A nanobody against a SprT-like domain-containing protein

The starting design was a nanobody that sat across several strands of a SprT-like domain-containing protein, using all three CDR loops and part of its framework. All structures and binding changes described here were computed, and none was measured. Residues are numbered sequentially along each chain, without antibody numbering.

Target: MDIYYDIKLKKKWIKILDTFIYKYSNSCNLNILICETNKKNIYGETIFDNESALIKINFNAGDIEDTFVHELAHCISQERSHKLIWRRCYRRLNKIDNG

Starting design: DVQLVESGGGLVHPGGSLRLSCAASGRTSLIRFMGWFRQAPGKDREFVAAIDMRGGSTYYADSVQGRFTISRDNDKNSVYLQMNSLKPEDTAVYYCAAFARDPYYGRIRGLSYWGRGTQVTVSS

Structure prediction before any mutation:
């Protein structure tokens, strides 16, 4: 997993994302661009294809790790909805520990 | 290192069009994404558009979807932003960005490079 992100992220968010990158690095081979969103009433969203994705995260809402895992599961499963393949991927990602 | 040079900014009336260009030079072989961000006075810098320089997939902010088109020329390591149906709220400094793999092998976090920006002003 290769991660690229929007440089306007605050230093504290970069530090949190670096922790997630290490934790989930072996979960896929995607190239992922991360940027911030302040869109009302969402925690995050993703647009993806077979090799790359854009993940938007609202860093001021909800649990940032859960948001990242939620959107990452869409990218890994290639599933836009919360069907069984997405749910299996989401549960697998949530079982990863820090070591 | 990567250097980015933007061009094509200017003053245009509402409903008008502009085309921004960004050329990358230096260690360009590791660039995966290029794109555009903008910053209006007193506001945070915001994402506008990005393109996967290998796969060609394009990504847009909701506020520009259907009006702006990002494109690439891989031979010139360049990206272009065609901006149509411009509105006063599109007024900002537009920054080109490139996102590249770290040249140290095995790194999972990429590097970002930024241009100096080009002013776009939409006004009567």
């Amino acid at each position: 997993m290769d991660i690229y992100y929007d440089i306007k992220l605050k230093k504290k968010w970069i530090k949190i994302l670096d922790t997630f990158i290490y934790k989930y690095s072996n979960s896929c081979n995607l190239n992922i661009l991360i940027c911030e969103t302040n869109k009302k009433n969402i925690y995050g969203e993703t647009i993806f294809d077979n090799e790359s994705a854009l993940i938007k995260i609202n860093f001021n809402a909800g649990d940032i790790e859960d948001t990242f895992v939620h959107e990452l599961a869409h990218c890994i499963s290639q599933e836009r909805s919360h069907k069984l393949i997405w749910r299996r991927c989401y549960r697998r990602l949530n079982k990863i520990d820090n070591g | 290192d990567v250097q980015l040079v933007e061009s094509g900014g200017g003053l245009v009336h509402p409903g008008g069009s502009l085309r921004l260009s960004c050329a990358a030079s230096g260690r360009t072989s590791l660039i995966r994404f290029m794109g555009w961000f903008r910053q209006a006075p007193g506001k945070d810098r915001e994402f506008v558009a990005a393109i996967d320089m290998r796969g060609g997939s394009t990504y847009y902010a909701d506020s520009v979807q259907g009006r702006f088109t990002i494109s690439r020329d891989n031979d010139k390591n360049s990206v272009y932003l065609q901006m149509n149906s411009l509105k006063p709220e599109d007024t900002a400094v537009y920054y080109c960005a490139a996102f590249a793999r770290d040249p140290y092998y095995g790194r999972i976090r990429g590097l970002s490079y930024w241009g100096r920006g080009t002013q776009v002003t939409v006004s009567s």

The binder's Phe33 and Phe99 lay against the target's Tyr4 and Leu33, while its Phe47 and Tyr59 covered the region around target Leu54. Binder Arg32 and Arg109 formed salt bridges with target Glu51 and Asp18. Each variant was made from the best design so far, called the reference, and compared with it.

The first variant combined F33I, Y59D and R101Y. In CDR1, Phe33 had rested on target Tyr4, Asn31, Leu33 and Ser52; in CDR2, Tyr59 had covered Ile47, Ala53 and Leu54; and in CDR3, Arg101 had grazed Asp2 and Tyr4. It was a much poorer predicted binder, with no reliable placement on the target. Losing both interface rings and bringing a charge to a nonpolar patch were plausible causes, though inseparable here.

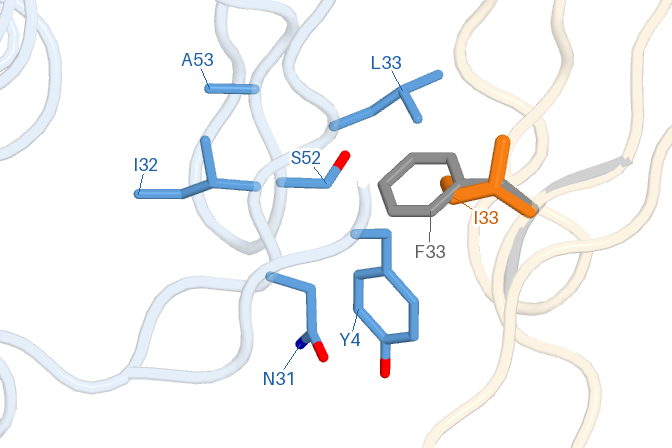
F33I near target Tyr4, Asn31, Leu33 and Ser52, with the old side chain gray, the new one orange and target residues blue. Only one of the repeated predictions is pictured each time, with dashes for its possible hydrogen bonds; the description keeps to bonds found in a majority of the models.

A50N changed a CDR2 alanine that only brushed target Leu33. The substitution was predicted to weaken binding greatly, and the complex could not be modelled with confidence. There may have been too little room for a larger side chain.

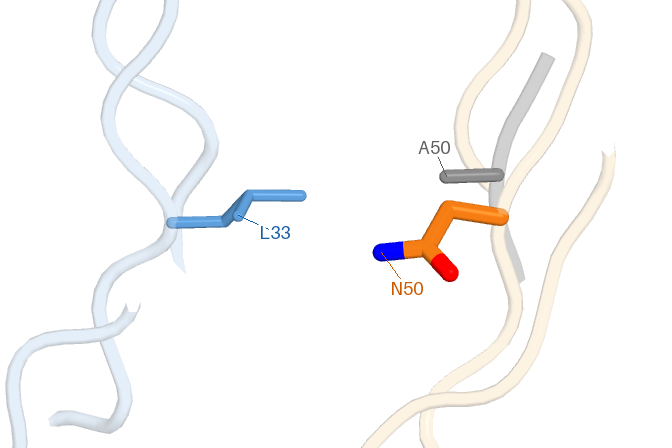
A50N beside target Leu33.

G110A added a methyl group in CDR3, where the glycine had made a backbone hydrogen bond with target Ile3. This variant was a far better predicted binder and became the reference. Ala110 packed against target Tyr5, and binder Phe47, Phe99 and Arg101 gained packing with Lys56, Asp6 and Tyr4, respectively. The salt bridges of Arg32 and Arg109 disappeared. The methyl probably supplied nonpolar contact while restricting the loop, allowing the interface to settle differently.

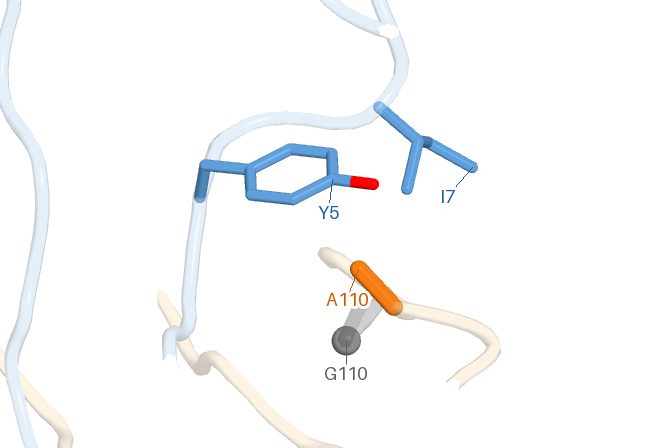
G110A with target Tyr5 and Ile7.

Y59F removed the hydroxyl from a binder tyrosine that now lay against target Ile47, Ser52, Ala53 and Leu54 and hydrogen-bonded to Ser52 and Ala53. Predicted binding was essentially unchanged, and the reference was retained. Phenylalanine gave up the hydrogen bonds but kept the packing and reached target Phe48, suggesting that the ring mattered more than the hydroxyl.

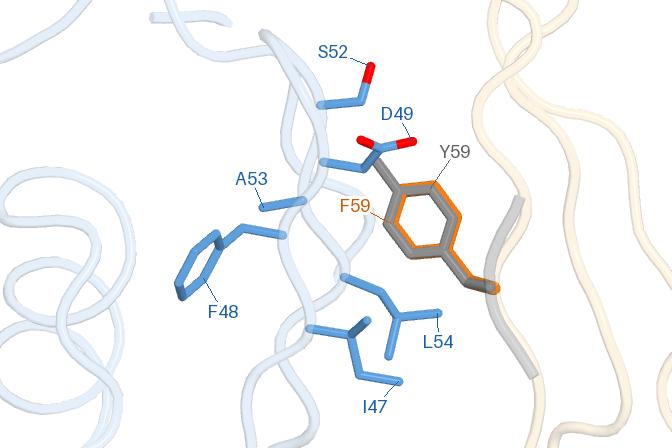
Y59F among target Ile47, Phe48, Ser52, Ala53 and Leu54.

Y59F was then combined with I31T and D52L. Binder Ile31, in CDR1, had no lasting target contact, while Asp52, in CDR2, hydrogen-bonded to target Ser52 but lay near the like charge of Glu51. Together the substitutions were predicted to strengthen binding, and all were carried into the new reference. Leu52 packed on target Asn31 and Glu51, Phe59 again reached Phe48, and Thr31 made no steady contact. Binder Gly56 and Ser57 gained hydrogen bonds to target Glu51 and Ser52, while Arg32 lost one to Asn31. Relief of charge repulsion was a likely contributor, although D52L was never tested alone.

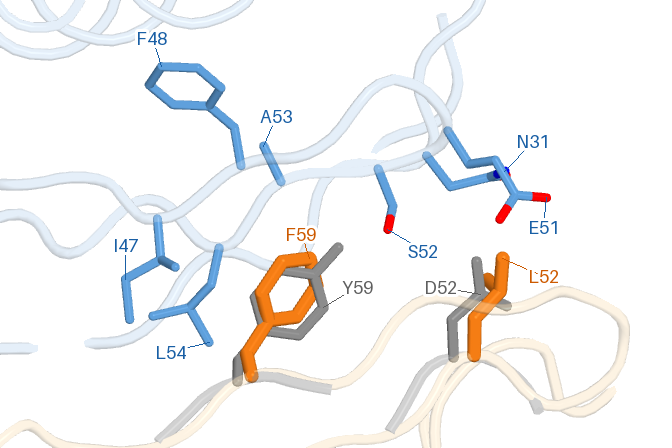
Y59F and D52L with target Asn31, Ile47, Glu51, Ser52 and Leu54.

R109N replaced a CDR3 arginine that no longer held any steady contact with the target. The result was a much poorer predicted binder. Asparagine skimmed target Tyr5 and Asp18, while binder Phe47 lost its packing on Lys56 and Ser112 its packing on Asp6. The contacts at position 109 did not explain so large an effect.

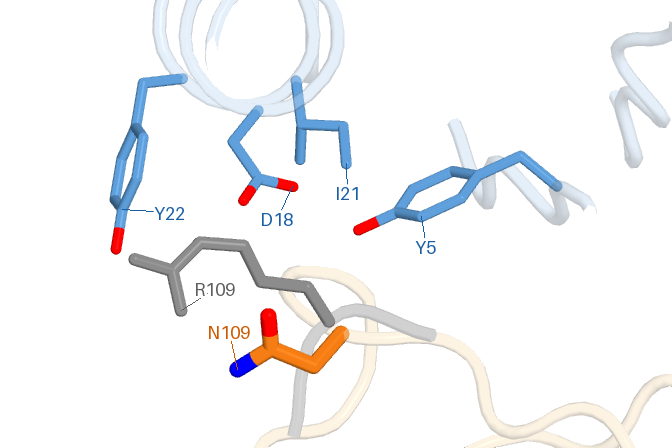
R109N near target Tyr5, Asp18, Ile21 and Tyr22.

Another variant joined G56S, F99Y and R101E. The binder's Gly56 had bonded through its backbone to target Glu51, Phe99 had packed on Tyr4, Tyr5, Asp6 and Leu33, and Arg101 on Tyr4. The combination was predicted to weaken binding sharply. Ser56 added a hydrogen bond to Glu51, but Tyr99 no longer packed on Asp6, and Glu101 sat near target Asp2. Binder Phe37, Phe47 and Phe59 also lost some packing. Repulsion between the acids may have contributed, but no substitution could be singled out.

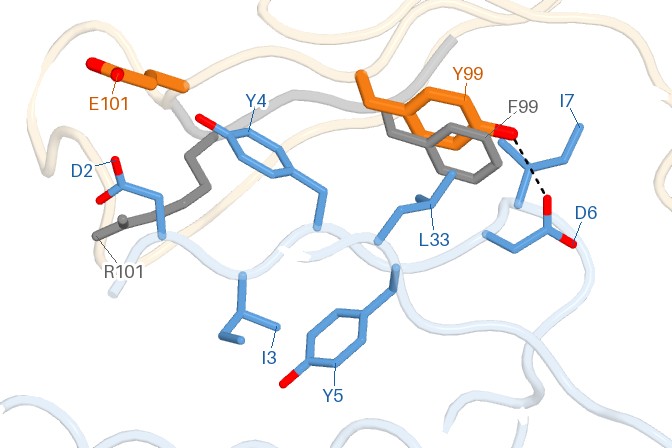
F99Y and R101E with target Asp2, Tyr4, Tyr5, Asp6 and Leu33.

R32K, L52P and R101S altered each of the CDRs. Binder Arg32 had lain against target Tyr4 and Asn31, Leu52 against Asn31 and Glu51, and Arg101 against Tyr4. This was a far poorer predicted binder. Lys32 kept only Tyr4, Pro52 shifted to target Ser52, and Ser101 traded packing on Tyr4 for a hydrogen bond. New contacts elsewhere apparently failed to offset the reduced cover of Asn31, the losses in the framework or a possible distortion of CDR2 by proline.

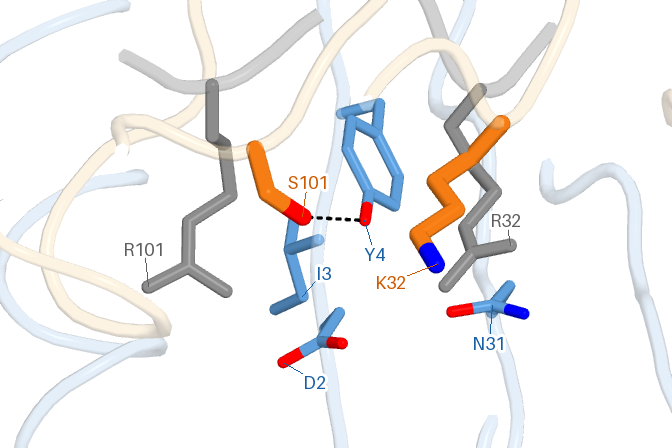
R101S and R32K near target Asp2, Tyr4 and Asn31.

A50M placed a long, nonpolar side chain where the binder's alanine lightly touched target Leu33. It was predicted to weaken binding severely, and no dependable pose emerged. Since polar asparagine had fared similarly, size was the likelier obstacle.

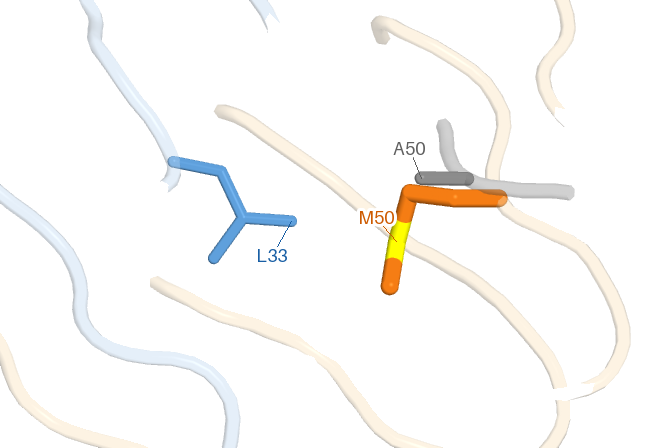
A50M beside target Leu33.

F99A removed the CDR3 ring that spanned target Tyr4, Tyr5, Asp6 and Leu33. The variant was a much poorer predicted binder, and its position on the target was uncertain. A methyl group presumably could not fill the space between these residues, leaving nonpolar surface uncovered.

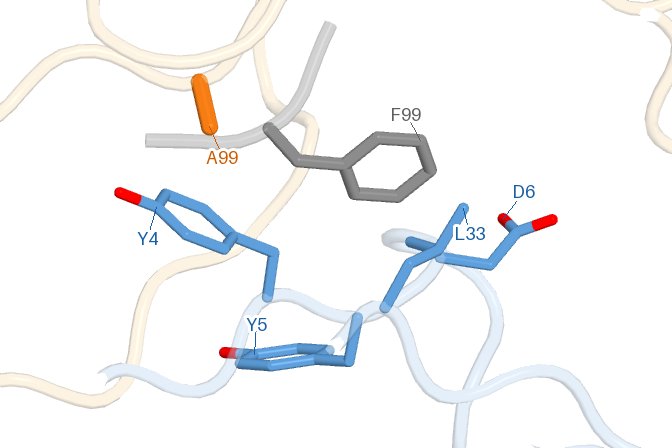
F99A with target Tyr4, Tyr5, Asp6 and Leu33.

R32I exchanged the CDR1 arginine lying on target Tyr4 and Asn31 for a branched hydrocarbon. The predicted weakening of binding was large. Isoleucine touched the same residues, but binder Gly56 and Ser57 lost their hydrogen bonds to Glu51 and Ser52, and Phe47 left Lys56, while other contacts formed. Arginine's shape or charge may have helped to seat the binder, though its own contacts did not show how.

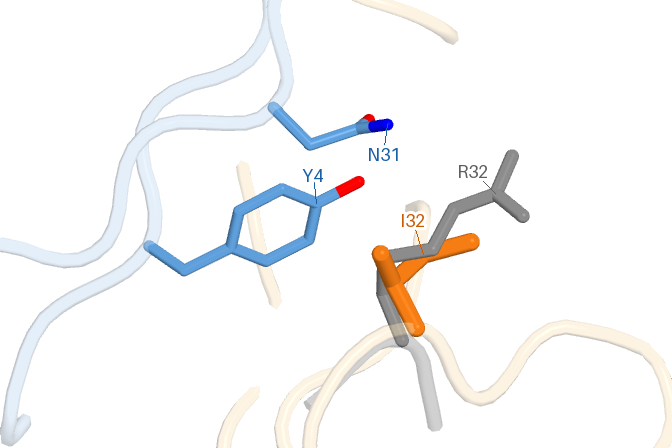
R32I against target Tyr4 and Asn31.

L52K, F59M and R109P were introduced together. Binder Leu52 had touched target Asn31 and Glu51, Phe59 had covered Ile47, Phe48 and Ser52 through Leu54, and Arg109 had no persistent partner. A much poorer predicted binder resulted, without a trustworthy pose. Lysine might have paired with Glu51, but any such benefit could have been outweighed by losing the ring or constraining CDR3 with proline.

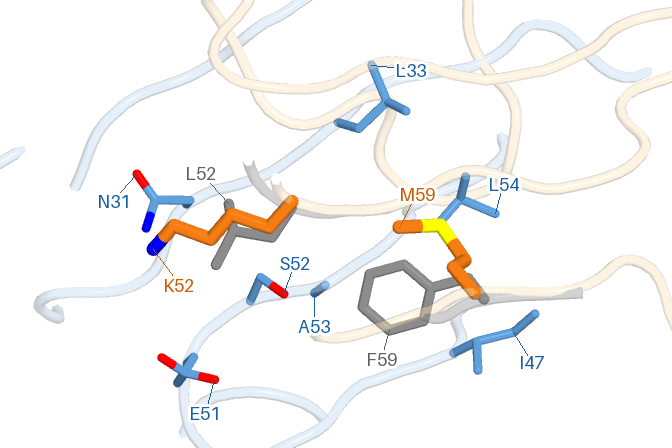
F59M and L52K near target Asn31, Ile47, Glu51 and Leu54.

F59M also appeared alongside F33Y and S57Y. Besides the ring over target Ile47 and Leu54, these changed binder Phe33, on Tyr4, Asn31, Leu33 and Ser52, and Ser57, hydrogen-bonded to Asp49 and Ser52. The set was predicted to weaken binding greatly, leaving the arrangement of the complex unresolved. Either tyrosine could have crowded its site, and flexible methionine may have been a poor substitute for a flat ring.

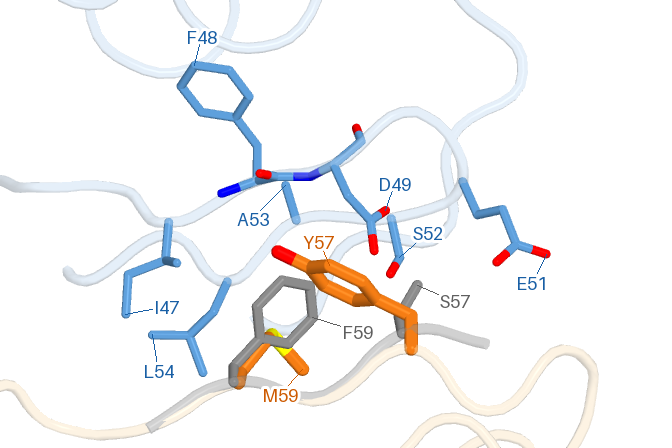
F59M and S57Y with target Ile47, Asp49, Ser52 and Leu54.

F33V, A100F and R101K all bordered target Tyr4, which binder Phe33 and Arg101 packed against and Ala100 just reached. This variant was a far poorer predicted binder and could not be placed with confidence. The ring added in CDR3 apparently did not replace the one removed from CDR1, and may itself have caused crowding.

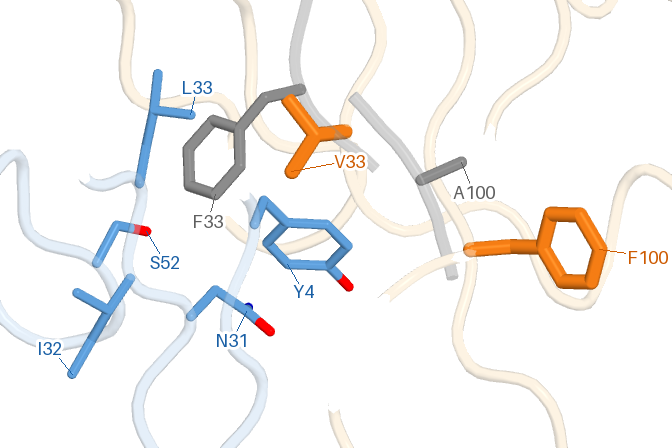
F33V and A100F near target Tyr4, Asn31 and Leu33.

F59Y and A110G restored starting residues, accompanied by G106S at a CDR3 position with no stable target contact. Binder Phe59 had covered the patch around target Ile47 and Leu54, and Ala110 had rested on Tyr5. These substitutions were predicted to weaken binding substantially, and no convincing pose was found. The earlier single substitutions pointed more to the lost methyl than to the restored hydroxyl, although Ser106 may also have disturbed the loop.

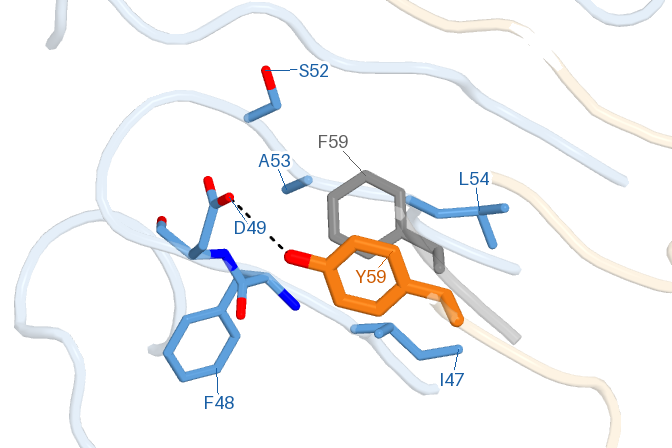
F59Y among target Ile47, Phe48, Ser52, Ala53 and Leu54.

F33T changed only the CDR1 ring that lay on target Tyr4, Asn31, Leu33 and Ser52. It gave a much poorer predicted binder with no well-defined placement. Small, polar threonine probably could not cover this surface, and the result showed that a change here was sufficient to disrupt the modelled complex.

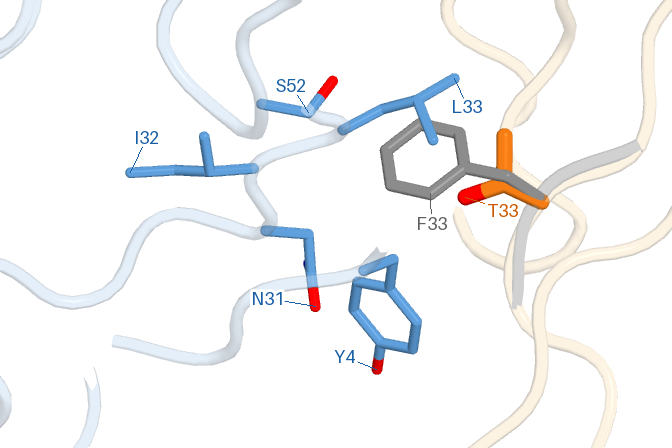
F33T with target Tyr4, Asn31, Leu33 and Ser52.

F59A cut back the binder's ring over target Ile47, Phe48, Ser52, Ala53 and Leu54. Predicted binding was far weaker, and the pose became uncertain. Given the near equivalence of tyrosine and phenylalanine, this suggested a need for a broad aromatic face.

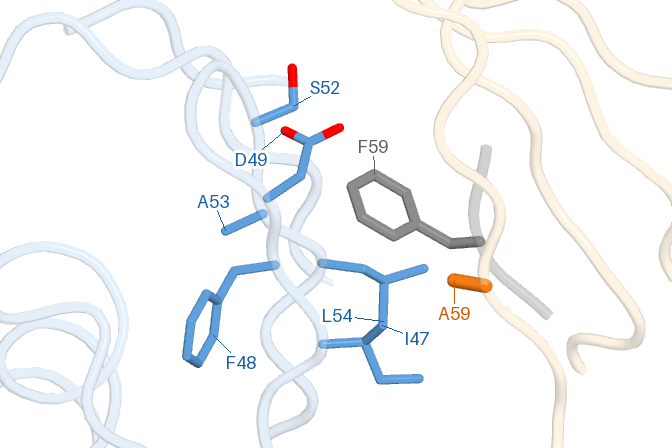
F59A among target Ile47, Phe48, Ser52, Ala53 and Leu54.

The best design overall carried G110A, I31T, D52L and Y59F. It was a far better predicted binder than the starting design, with a confidently modelled interface.

Final design: DVQLVESGGGLVHPGGSLRLSCAASGRTSLTRFMGWFRQAPGKDREFVAAILMRGGSTFYADSVQGRFTISRDNDKNSVYLQMNSLKPEDTAVYYCAAFARDPYYGRIRALSYWGRGTQVTVSS

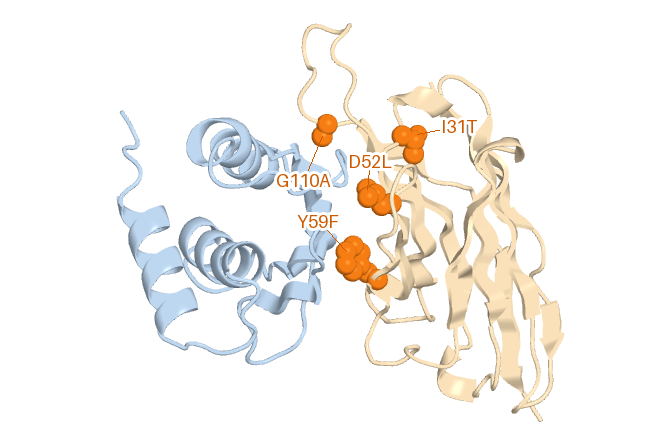
The final complex, with the target pale blue, the binder pale orange and side chains that differ from the start as orange spheres.

For this target, the predictions favored an interface carried by aromatic rings: binder Phe33 and Phe99 around target Tyr4 and Leu33, and phenylalanine or tyrosine at binder position 59 over Ile47 and Leu54. They favored alanine over glycine at 110, against target Tyr5, and a small side chain at 50, beside Leu33. Leucine at 52, next to target Asn31 and Glu51, was supported only in combination. Arginine was preferred at 32 and 109, for reasons the contacts left unclear. The changes to avoid were shrinking the rings, enlarging position 50 and, more tentatively, placing acidic side chains near target Asp2 or Glu51.